A tryptophan, the only one in the chain, lies on the helical surface of the YbaB/EbfC family DNA-binding protein that serves as our target. Around its broad ring, small and nonpolar side chains mix with charged ones. The binder is a 77-residue helical minibinder that lays its second helix along this surface. Every structure described here, and every effect on binding, is computed rather than measured.

Target sequence: MSHPAPYPVRLADEITRQLGQLSDHLSQLPPPQAAQVIARVLDPDNGVLGGVTHLVITGSHFAKSEAERGALPAEVWLAMGRAANELHDISLDLDEHQDLLQHLGTRPATSAAKPPAPAPLVVRRRR

Starting binder sequence: SLQEEYLRAKAAYDKDIANVEGQIAEVDALEDKDPGNKKLEFEAAELQDELIVLENQKMKTMKSLEKKMKAEAEAAQ

Here is the predicted structure of the unmutated complex.
């Protein structure tokens, strides 16, 4: 009999799945909607990139505690600290383009070929 | 002024960050010469933590000042 993973582990798996779904949607969106999504994802405070950076910092604190009590090599703590700082630098570089992304996101969608009419949600929408 | 306050805060943070980055470069060079040295690994990791704290403090301070400067500019228009 298999044991279900603890909820936080399942939460990490669900986040991973939803990022894949978001990426799939992003590849199909018209440019203004795609720009809105990208600007939200890249937001260092309130977006996905900021959230990932915070998770890496939290992991670095855990790795520090485990290294201090000899349970984990300090190399892991160092690697996570470096990763957090590199993610921060990436966030700053990308933040330079936020105004352009926000501007593109406020434009009307182009009149490119309309997507196929979405199938009615095959069940009546429940809300 | 808010512009003068912004420039002073940025300069102070950038100086502190540059000092930590210089120490990181020094410890990294020592690690290259002495791979696997546990003391150097701990020192390098502590410096990375210090850099995380400084960058976060800078980000919060600079964004707060940018918000105030935008509000001041909009009130003047």
């Amino acid at each position: 009999m298999s044991h279900p993973a603890p909820y936080p582990v399942r939460l990490a798996d669900e986040i991973t799945r939803q990022l894949g779904q978001l990426s799939d949607h992003l590849s199909q969106l018209p440019p203004p909607q795609a720009a809105q999504v990208i600007a939200r994802v890249l937001d260092p405070d309130n977006g996905v990139l900021g959230g990932v950076t915070h998770l890496v910092i939290t992991g670095s604190h855990f790795a520090k505690s485990e290294a201090e009590r000899g349970a984990l090599p300090a190399e892991v703590w160092l690697a996570m600290g470096r990763a957090a700082n590199e993610l921060h630098d990436i966030s700053l570089d990308l933040d330079e383009h936020q105004d352009l992304l926000q501007h593109l996101g406020t434009r009307p969608a182009t009149s490119a070929a309309k997507p196929p009419a979405p199938a009615p949600l095959v069940v009546r929408r429940r809300r | 002024s808010l512009q003068e306050e912004y420039l002073r805060a940025k300069a102070a943070y950038d100086k502190d960050i540059a000092n930590v980055e210089g120490q990181i470069a020094e410890v990294d060079a020592l690690e290259d010469k002495d791979p696997g040295n546990k003391k150097l690994e701990f020192e390098a990791a502590e410096l990375q933590d210090e850099l995380i704290v400084l960058e976060n403090q800078k980000m919060k301070t600079m964004k707060s000042l940018e918000k105030k400067m935008k509000a001041e500019a909009e009130a003047a228009q």

Each mutant is made from the baseline, the best design so far, and compared with it. The starting binder is the first baseline.

## Mutant 1: D28K + F42L

On the binder's first helix, D28 forms a salt bridge with target R82; on the second, F42 rests against the target's tryptophan, W77. The predicted consequence of D28K + F42L is greatly weakened binding, so neither mutation is kept.

The mutant has no reliable modelled position on the target. Lysine plausibly repels R82, and leucine offers W77 less surface than phenylalanine does, but the two effects cannot be separated.

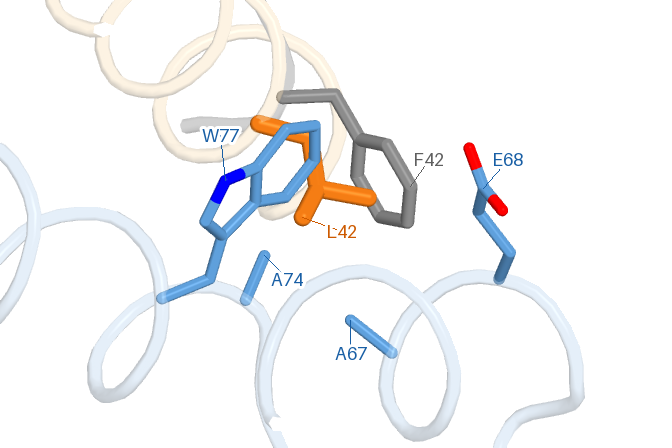
F42L is overlaid on the baseline's pose near target A67, E68, A74 and W77, with the old side chain gray, the new one orange and target residues blue. Only one of the repeated predictions is pictured each time, with dashes for its possible hydrogen bonds; the text counts only contacts that most of the models share.

## Mutant 2: D28L + E46N

This pair neutralizes two binder acids: D28, the partner of target R82, and E46, which lies against target W77. The computed verdict is strongly detrimental, and the baseline stands.

No dependable complex emerges. Both mutants so far remove the acid that pairs with R82, which suggests that this salt bridge matters, although neither changes position 28 alone.

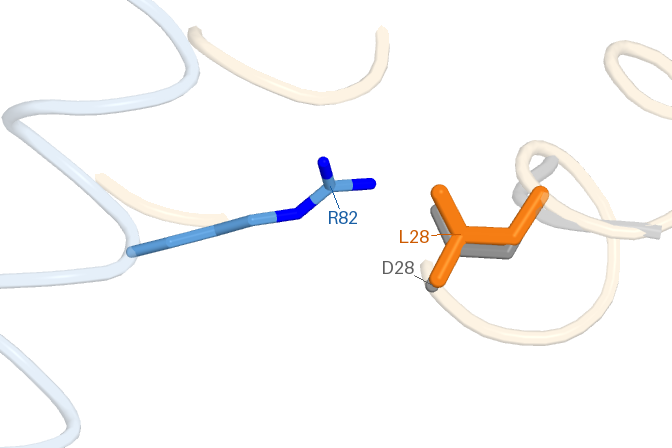
D28L is superimposed on the baseline's pose beside target R82.

## Mutant 3: A45D

Binder A45 tucks its methyl group against target W77 and L78. Given A45D, the mutant is expected to fall far short of the baseline in binding the target.

Its placement is uncertain, so the reason is an inference. Aspartate is larger than alanine, and its charge would have to shed water to sit between two largely nonpolar side chains.

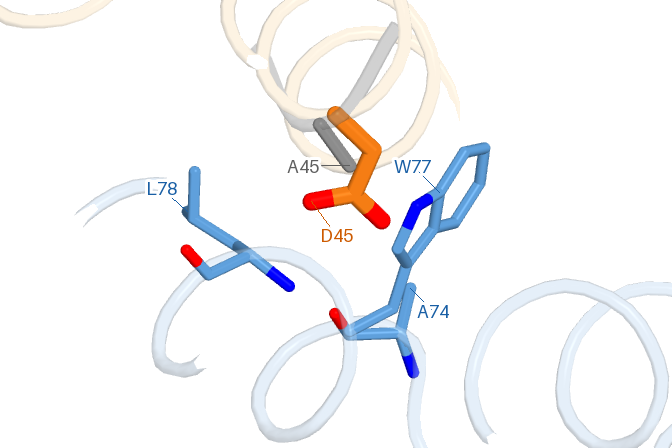
A45D is placed on the baseline's pose among target A74, W77 and L78.

## Mutant 4: A45K + I52K

Lysines replace binder A45, next to target W77 and L78, and binder I52, which touches target I57 and A84 and has a backbone hydrogen bond to N85. The predicted result is much weaker binding.

The new contacts cannot be assigned with confidence. Each mutation brings a long, charged side chain to a nonpolar patch, and either could account for the loss.

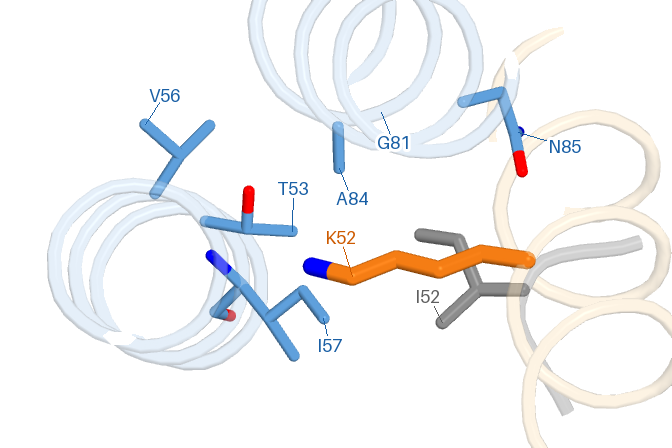
I52K is laid onto the baseline's pose, with target I57, G81, A84 and N85 among its neighbours.

## Mutant 5: I52L

Binder I52, against target I57 and A84, now becomes its isomer, leucine. The computed verdict on I52L is detrimental, and isoleucine stays.

There is no trustworthy bound structure to inspect. Since the two residues match in size and are similarly hydrophobic, shape is the likely issue. Isoleucine branches at the carbon next to the backbone, whereas leucine branches one carbon further out.

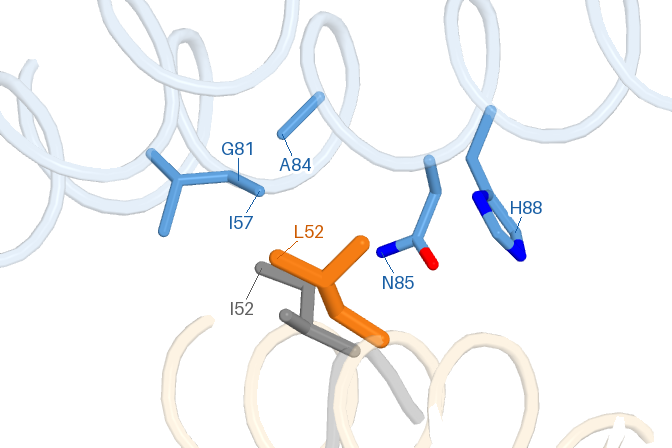
I52L is shown with target I57, G81, A84, N85 and H88.

## Mutant 6: A45G + S64G

Glycine replaces both binder A45, the neighbour of target W77 and L78, and binder S64, which has no consistent target contact. With these mutations, the design is expected to bind far less well than the baseline.

How it would sit on the target is unresolved. Glycine removes the methyl contact at position 45, and its flexibility tends to destabilize helices, so either mutation may contribute. A residue need not touch the target to affect the helix that does.

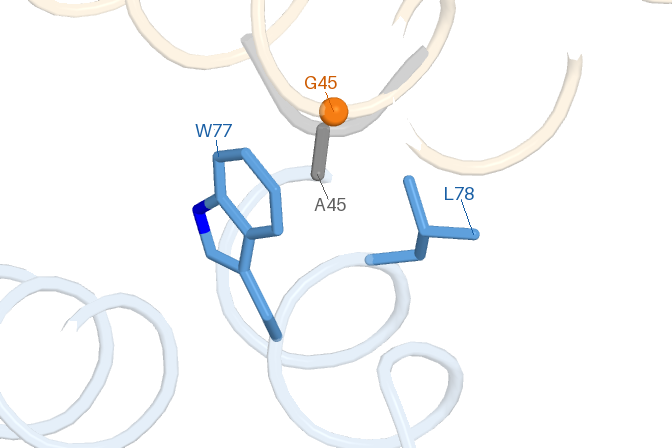
A45G appears beside target W77 and L78.

## Mutant 7: A45V

Valine keeps binder position 45 nonpolar while adding two methyl groups where alanine meets target W77 and L78. The modelled consequence of A45V is sharply weakened binding.

Again, no convincing bound arrangement appears. Charge cannot be the explanation this time, so the space may simply be too tight for more than a methyl group. Valine's lower preference for helices could add to the cost.

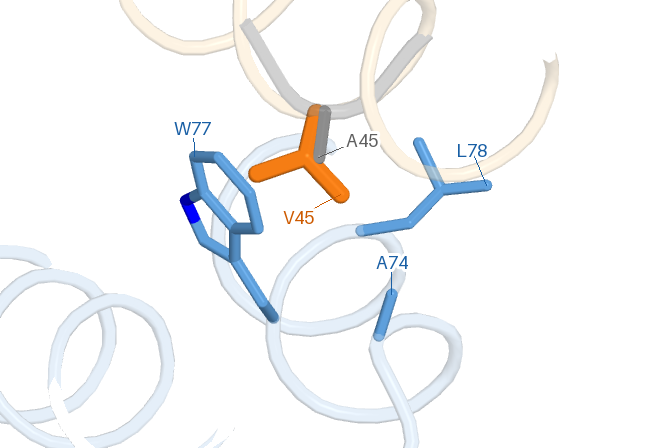
A45V is overlaid on the baseline's pose with target A74, W77 and L78.

## Mutant 8: E31Y + A45L

Binder E31, another salt-bridge partner of target R82, becomes tyrosine, while A45, against target W77 and L78, becomes leucine. The prediction rates this pair as highly detrimental.

The geometry of the complex is uncertain. Leucine suits helices well, so crowding is the more plausible problem at position 45, though losing the acid at position 31 may also matter.

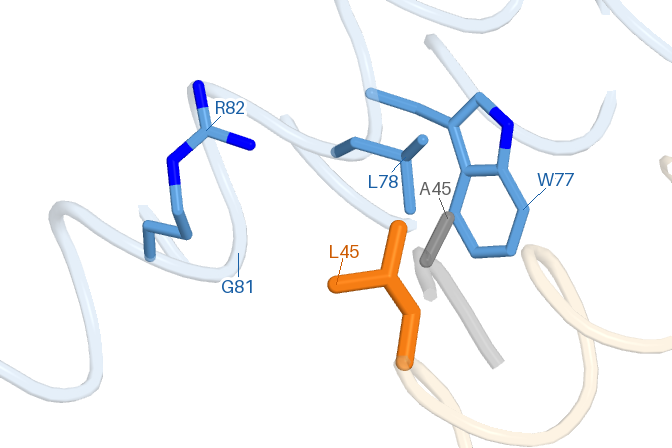
A45L is drawn with target W77, L78, G81 and R82.

## Mutant 9: L51I + I52L

Two binder neighbours exchange identities: L51, which leans on target N85, and I52, which meets target I57 and A84. Given L51I + I52L, binding is expected to fall far below that of the baseline, still the starting design.

No reliable contacts can be read. The loss is larger than with I52L alone, suggesting that L51I adds a cost of its own, perhaps by branching close to the helix backbone.

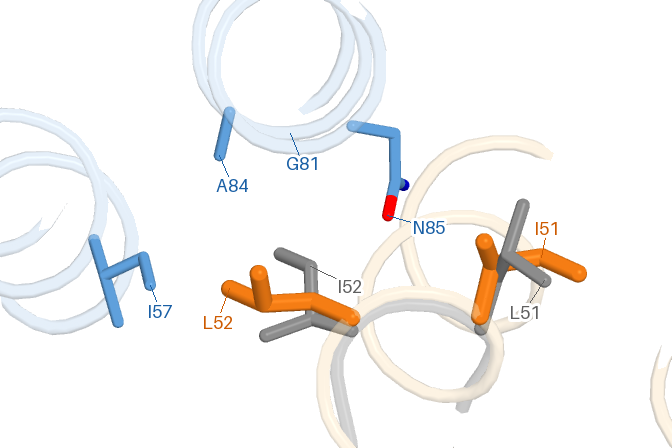
L51I + I52L is superimposed on the baseline's pose near target I57, G81, A84 and N85.

## Mutant 10: E55K

Binder E55 lies against target H88 and hydrogen bonds to it, close to the like charge of target D89. The predicted consequence of E55K is greatly strengthened binding, and this mutant becomes the baseline.

K55 stays against H88, forms a salt bridge with D89 and hydrogen bonds to target N85. Turning repulsion into attraction is the likely source of the gain. Nearby, binder I52 gains packing against N85 and H88, and binder N56 a hydrogen bond to H88. Further along, binder E41 no longer sits close to the like charge of target E75, while binder D49 loses its salt bridge to target K64.

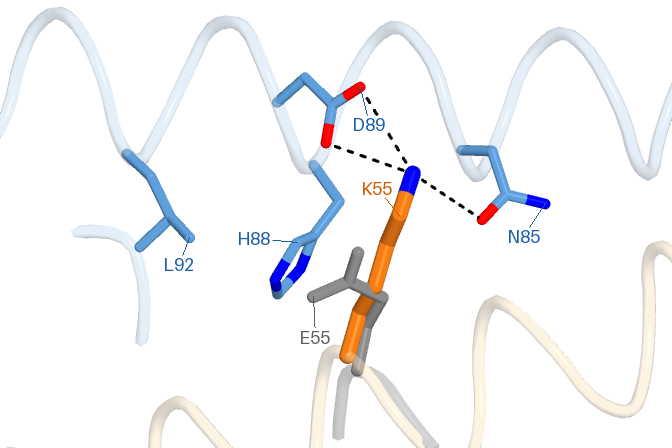
E55K is shown with target N85, H88, D89 and L92.

## Mutant 11: Q48K

Binder Q48 lies over target G81 and R82 and hydrogen bonds to target N85, including through the backbone. The computed verdict on Q48K is strongly detrimental, so glutamine stays.

The mutant cannot be placed with confidence. Lysine would bring positive charge close to R82, and unlike glutamine's amide, its charged tip cannot accept a hydrogen bond. Either difference could be responsible.

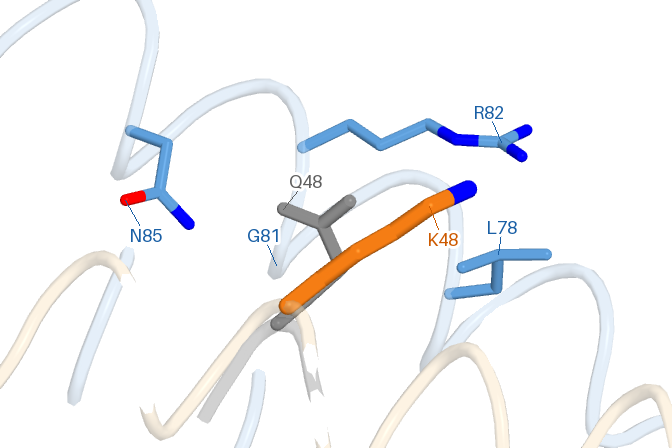
Q48K is laid onto the baseline's pose beside target L78, G81, R82 and N85.

## Mutant 12: L7E + N56I

Binder L7, on the first helix, makes no lasting target contact, while N56 hydrogen bonds to target H88. Given L7E + N56I, the mutant is expected to surpass the baseline in binding the target. Both mutations are carried forward.

I56 trades the hydrogen bond for packing against H88, and E7 remains out of steady contact. A histidine ring can accommodate a nonpolar neighbour, which makes I56 a plausible contributor, but neither mutation is tested alone.

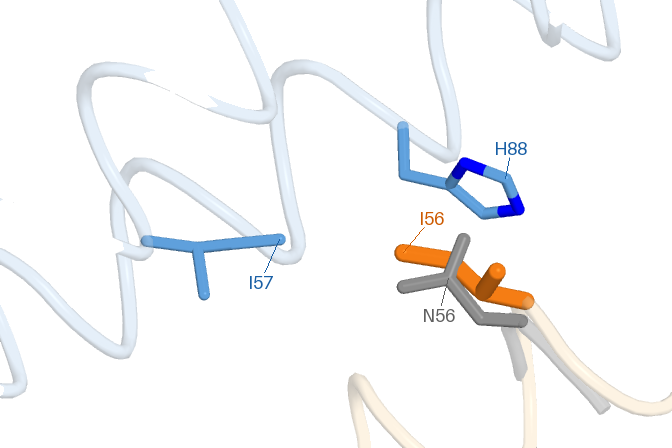
N56I appears next to target I57 and H88.

## Mutant 13: E41L + K60R

Binder E41 only grazes target A74 and E75, while binder K60 forms a salt bridge with D45 in a target loop. The modelled effect of E41L + K60R is stronger binding, and the pair joins the baseline.

L41 now rests against E75, and R60 keeps the salt bridge while also packing against D45. Removing an acid near E75 may help, as may arginine's broad, flat charged group. The credit belongs to the pair.

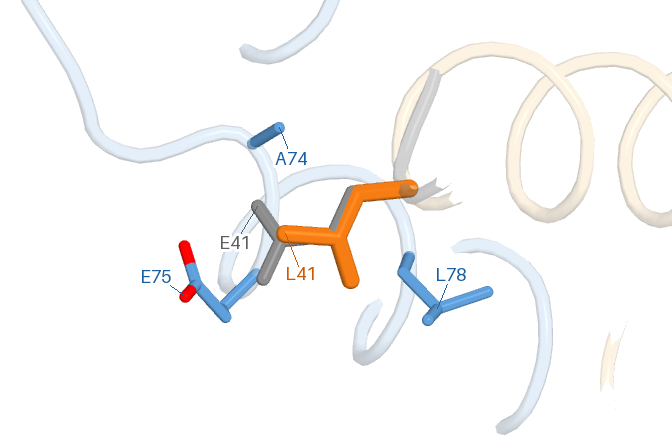
E41L is drawn with target A74, E75 and L78.

## Mutant 14: A45Y + Q48D

Tyrosine replaces binder A45, against target W77 and L78, and aspartate replaces Q48, against target G81, R82 and N85. The predicted verdict is heavily detrimental, and the baseline is unchanged.

Y45 reaches target S60, K64 and W77 but leaves L78. D48 gains a salt bridge to R82, yet retains only the backbone hydrogen bond to N85. Binder D49 picks up a hydrogen bond to target H61, while L41 loses target E75 and F42 loses target A67 and E68. The bulky ring may be prying this end of the helix away, at a cost that the new contacts do not repay.

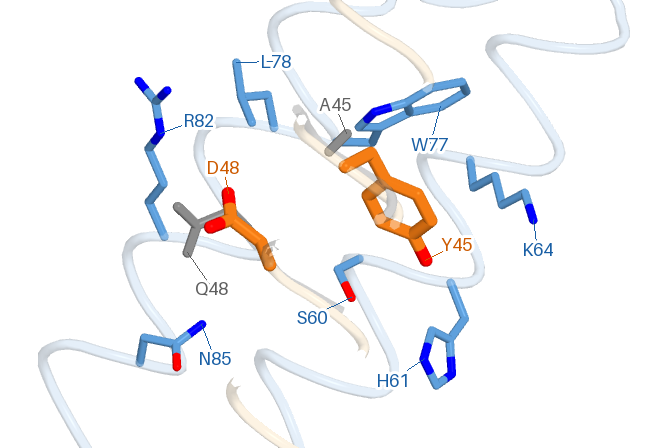
A45Y + Q48D is shown among target S60, H61, K64, W77, L78, R82 and N85.

## Mutant 15: Q48L + K55R

Binder Q48 and K55 both hydrogen bond to target N85, and K55 also contacts target H88 and D89. With Q48L + K55R, the mutant is expected to fall short of the baseline in binding.

R55 keeps lysine's contacts and adds a hydrogen bond to the N85 backbone. L48 still covers target G81 and R82, but its side chain cannot hydrogen bond. Binder A44 also loses target L78, and I52 loses its backbone hydrogen bond to N85. The missing amide is a reasonable suspect, although arginine's bulk could also shift the fit.

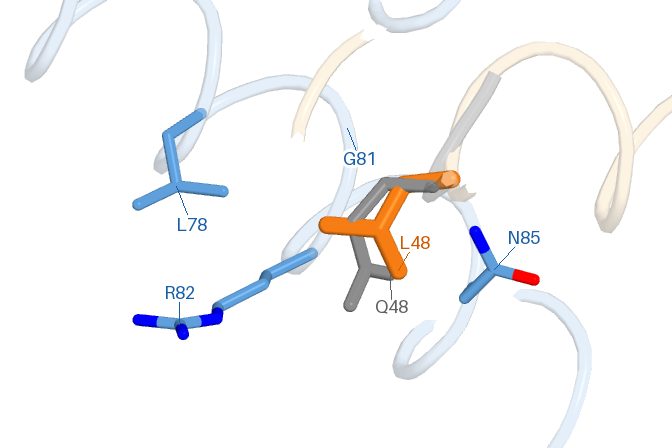
Q48L appears with target L78, G81, R82 and N85.

## Mutant 16: K55Y

Binder K55, which engages target N85, H88 and D89, is now changed alone. The predicted consequence of K55Y is much weaker binding, so lysine stays.

Y55 lies against target N85, H88 and L92, without the salt bridge or hydrogen bond. Binder I52 loses its packing against N85 and H88, and binder E66 approaches the like charge of target D95. Binder D49 exchanges a hydrogen bond to target S60 for a salt bridge to K64 and packing against W77. Aromatic surface seems a poor substitute for positive charge beside D89.

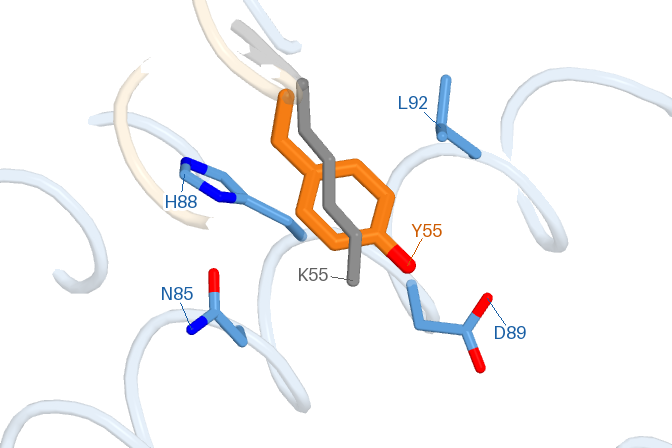
K55Y is drawn beside target N85, H88, D89 and L92.

## Mutant 17: A45N + I56T

Polar residues replace binder A45, against target W77 and L78, and binder I56, against target H88. The computed verdict is severely detrimental.

N45 keeps alanine's neighbours and hydrogen bonds to the target backbone at A74 and L78, while T56 hydrogen bonds to H88. Among other shifts, binder F42 loses target A67 and E68, and binder E66 nears target D95. The new hydrogen bonds probably do little more than replace bonds to water, and asparagine may also crowd the interface.

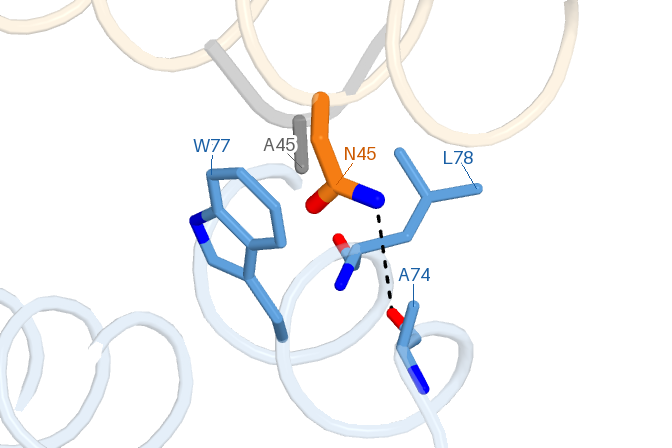
A45N is shown with target A74, W77 and L78.

## Mutant 18: A45E + I56L

The same binder positions change again: A45, by target W77 and L78, becomes glutamate, and I56, by target H88, becomes leucine. Given this pair, the mutant is expected to trail the baseline in binding by a wide margin.

E45 touches W77 but not L78, while L56 keeps H88 and adds target H54. Binder E46 loses W77, and binder D49 loses its hydrogen bonds to target S60 and W77. This disruption fits the idea that position 45 has little room, although a contribution from I56L cannot be excluded.

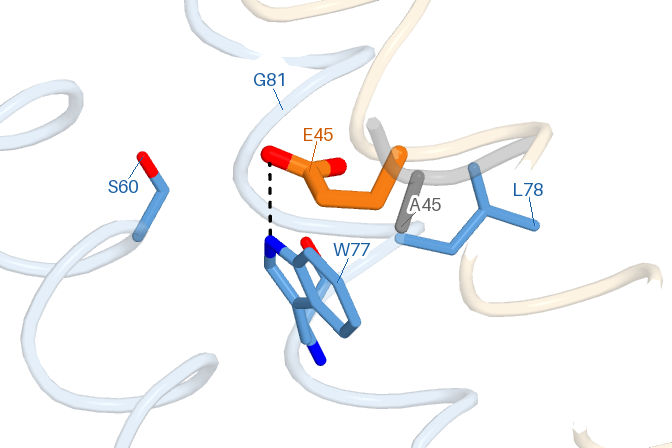
A45E appears among target S60, W77, L78 and G81.

## Mutant 19: E46A

Binder E46 touches target W77 and forms a salt bridge with target K64, but also sits near the like charge of target E68. The predicted consequence of E46A is essentially preserved binding, and the baseline is retained.

A46 still touches W77. Losing an attraction and a repulsion together may leave the balance about even.

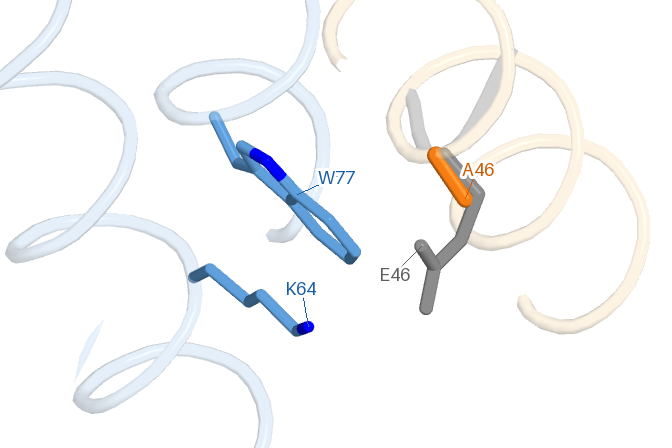
E46A is drawn with target K64 and W77.

## The resulting design

The best design overall is mutant 13, which carries L7E + E41L + E55K + N56I + K60R relative to the start. It is predicted to bind far better than the starting binder, and its interface is modelled with confidence.

Final binder sequence: SLQEEYERAKAAYDKDIANVEGQIAEVDALEDKDPGNKKLLFEAAELQDELIVLKIQKMRTMKSLEKKMKAEAEAAQ

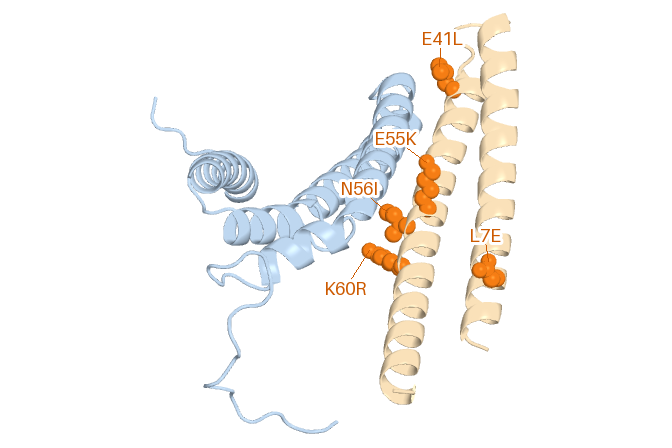
The whole final complex is shown with the target pale blue, the binder pale orange and the side chains that differ from the start as orange spheres.

## What this target wants

The predictions favor a helix fitted closely along the target from W77 to H88. At its core are binder A45 against target W77 and L78, Q48 hydrogen bonding to target N85, and I52 against target I57 and A84, with L51 alongside. The clearest gain comes from lysine at binder position 55, facing target D89.

Around this core, the favored design has L41 against target E75, F42 against W77, I56 against H88, R60 paired with D45, and D28 paired with R82. Support for these choices is less direct, because each position is changed only alongside another. Binder position 46 tolerates either glutamate or alanine.

Above all, the predictions argue against replacing binder A45: aspartate and valine each fare badly alone, as does every pair that alters it. They also disfavor leucine at position 52, lysine at 48, and glutamate or tyrosine at 55. Extra bulk or hydrogen bonds are best avoided where they would disturb the close fit around target W77.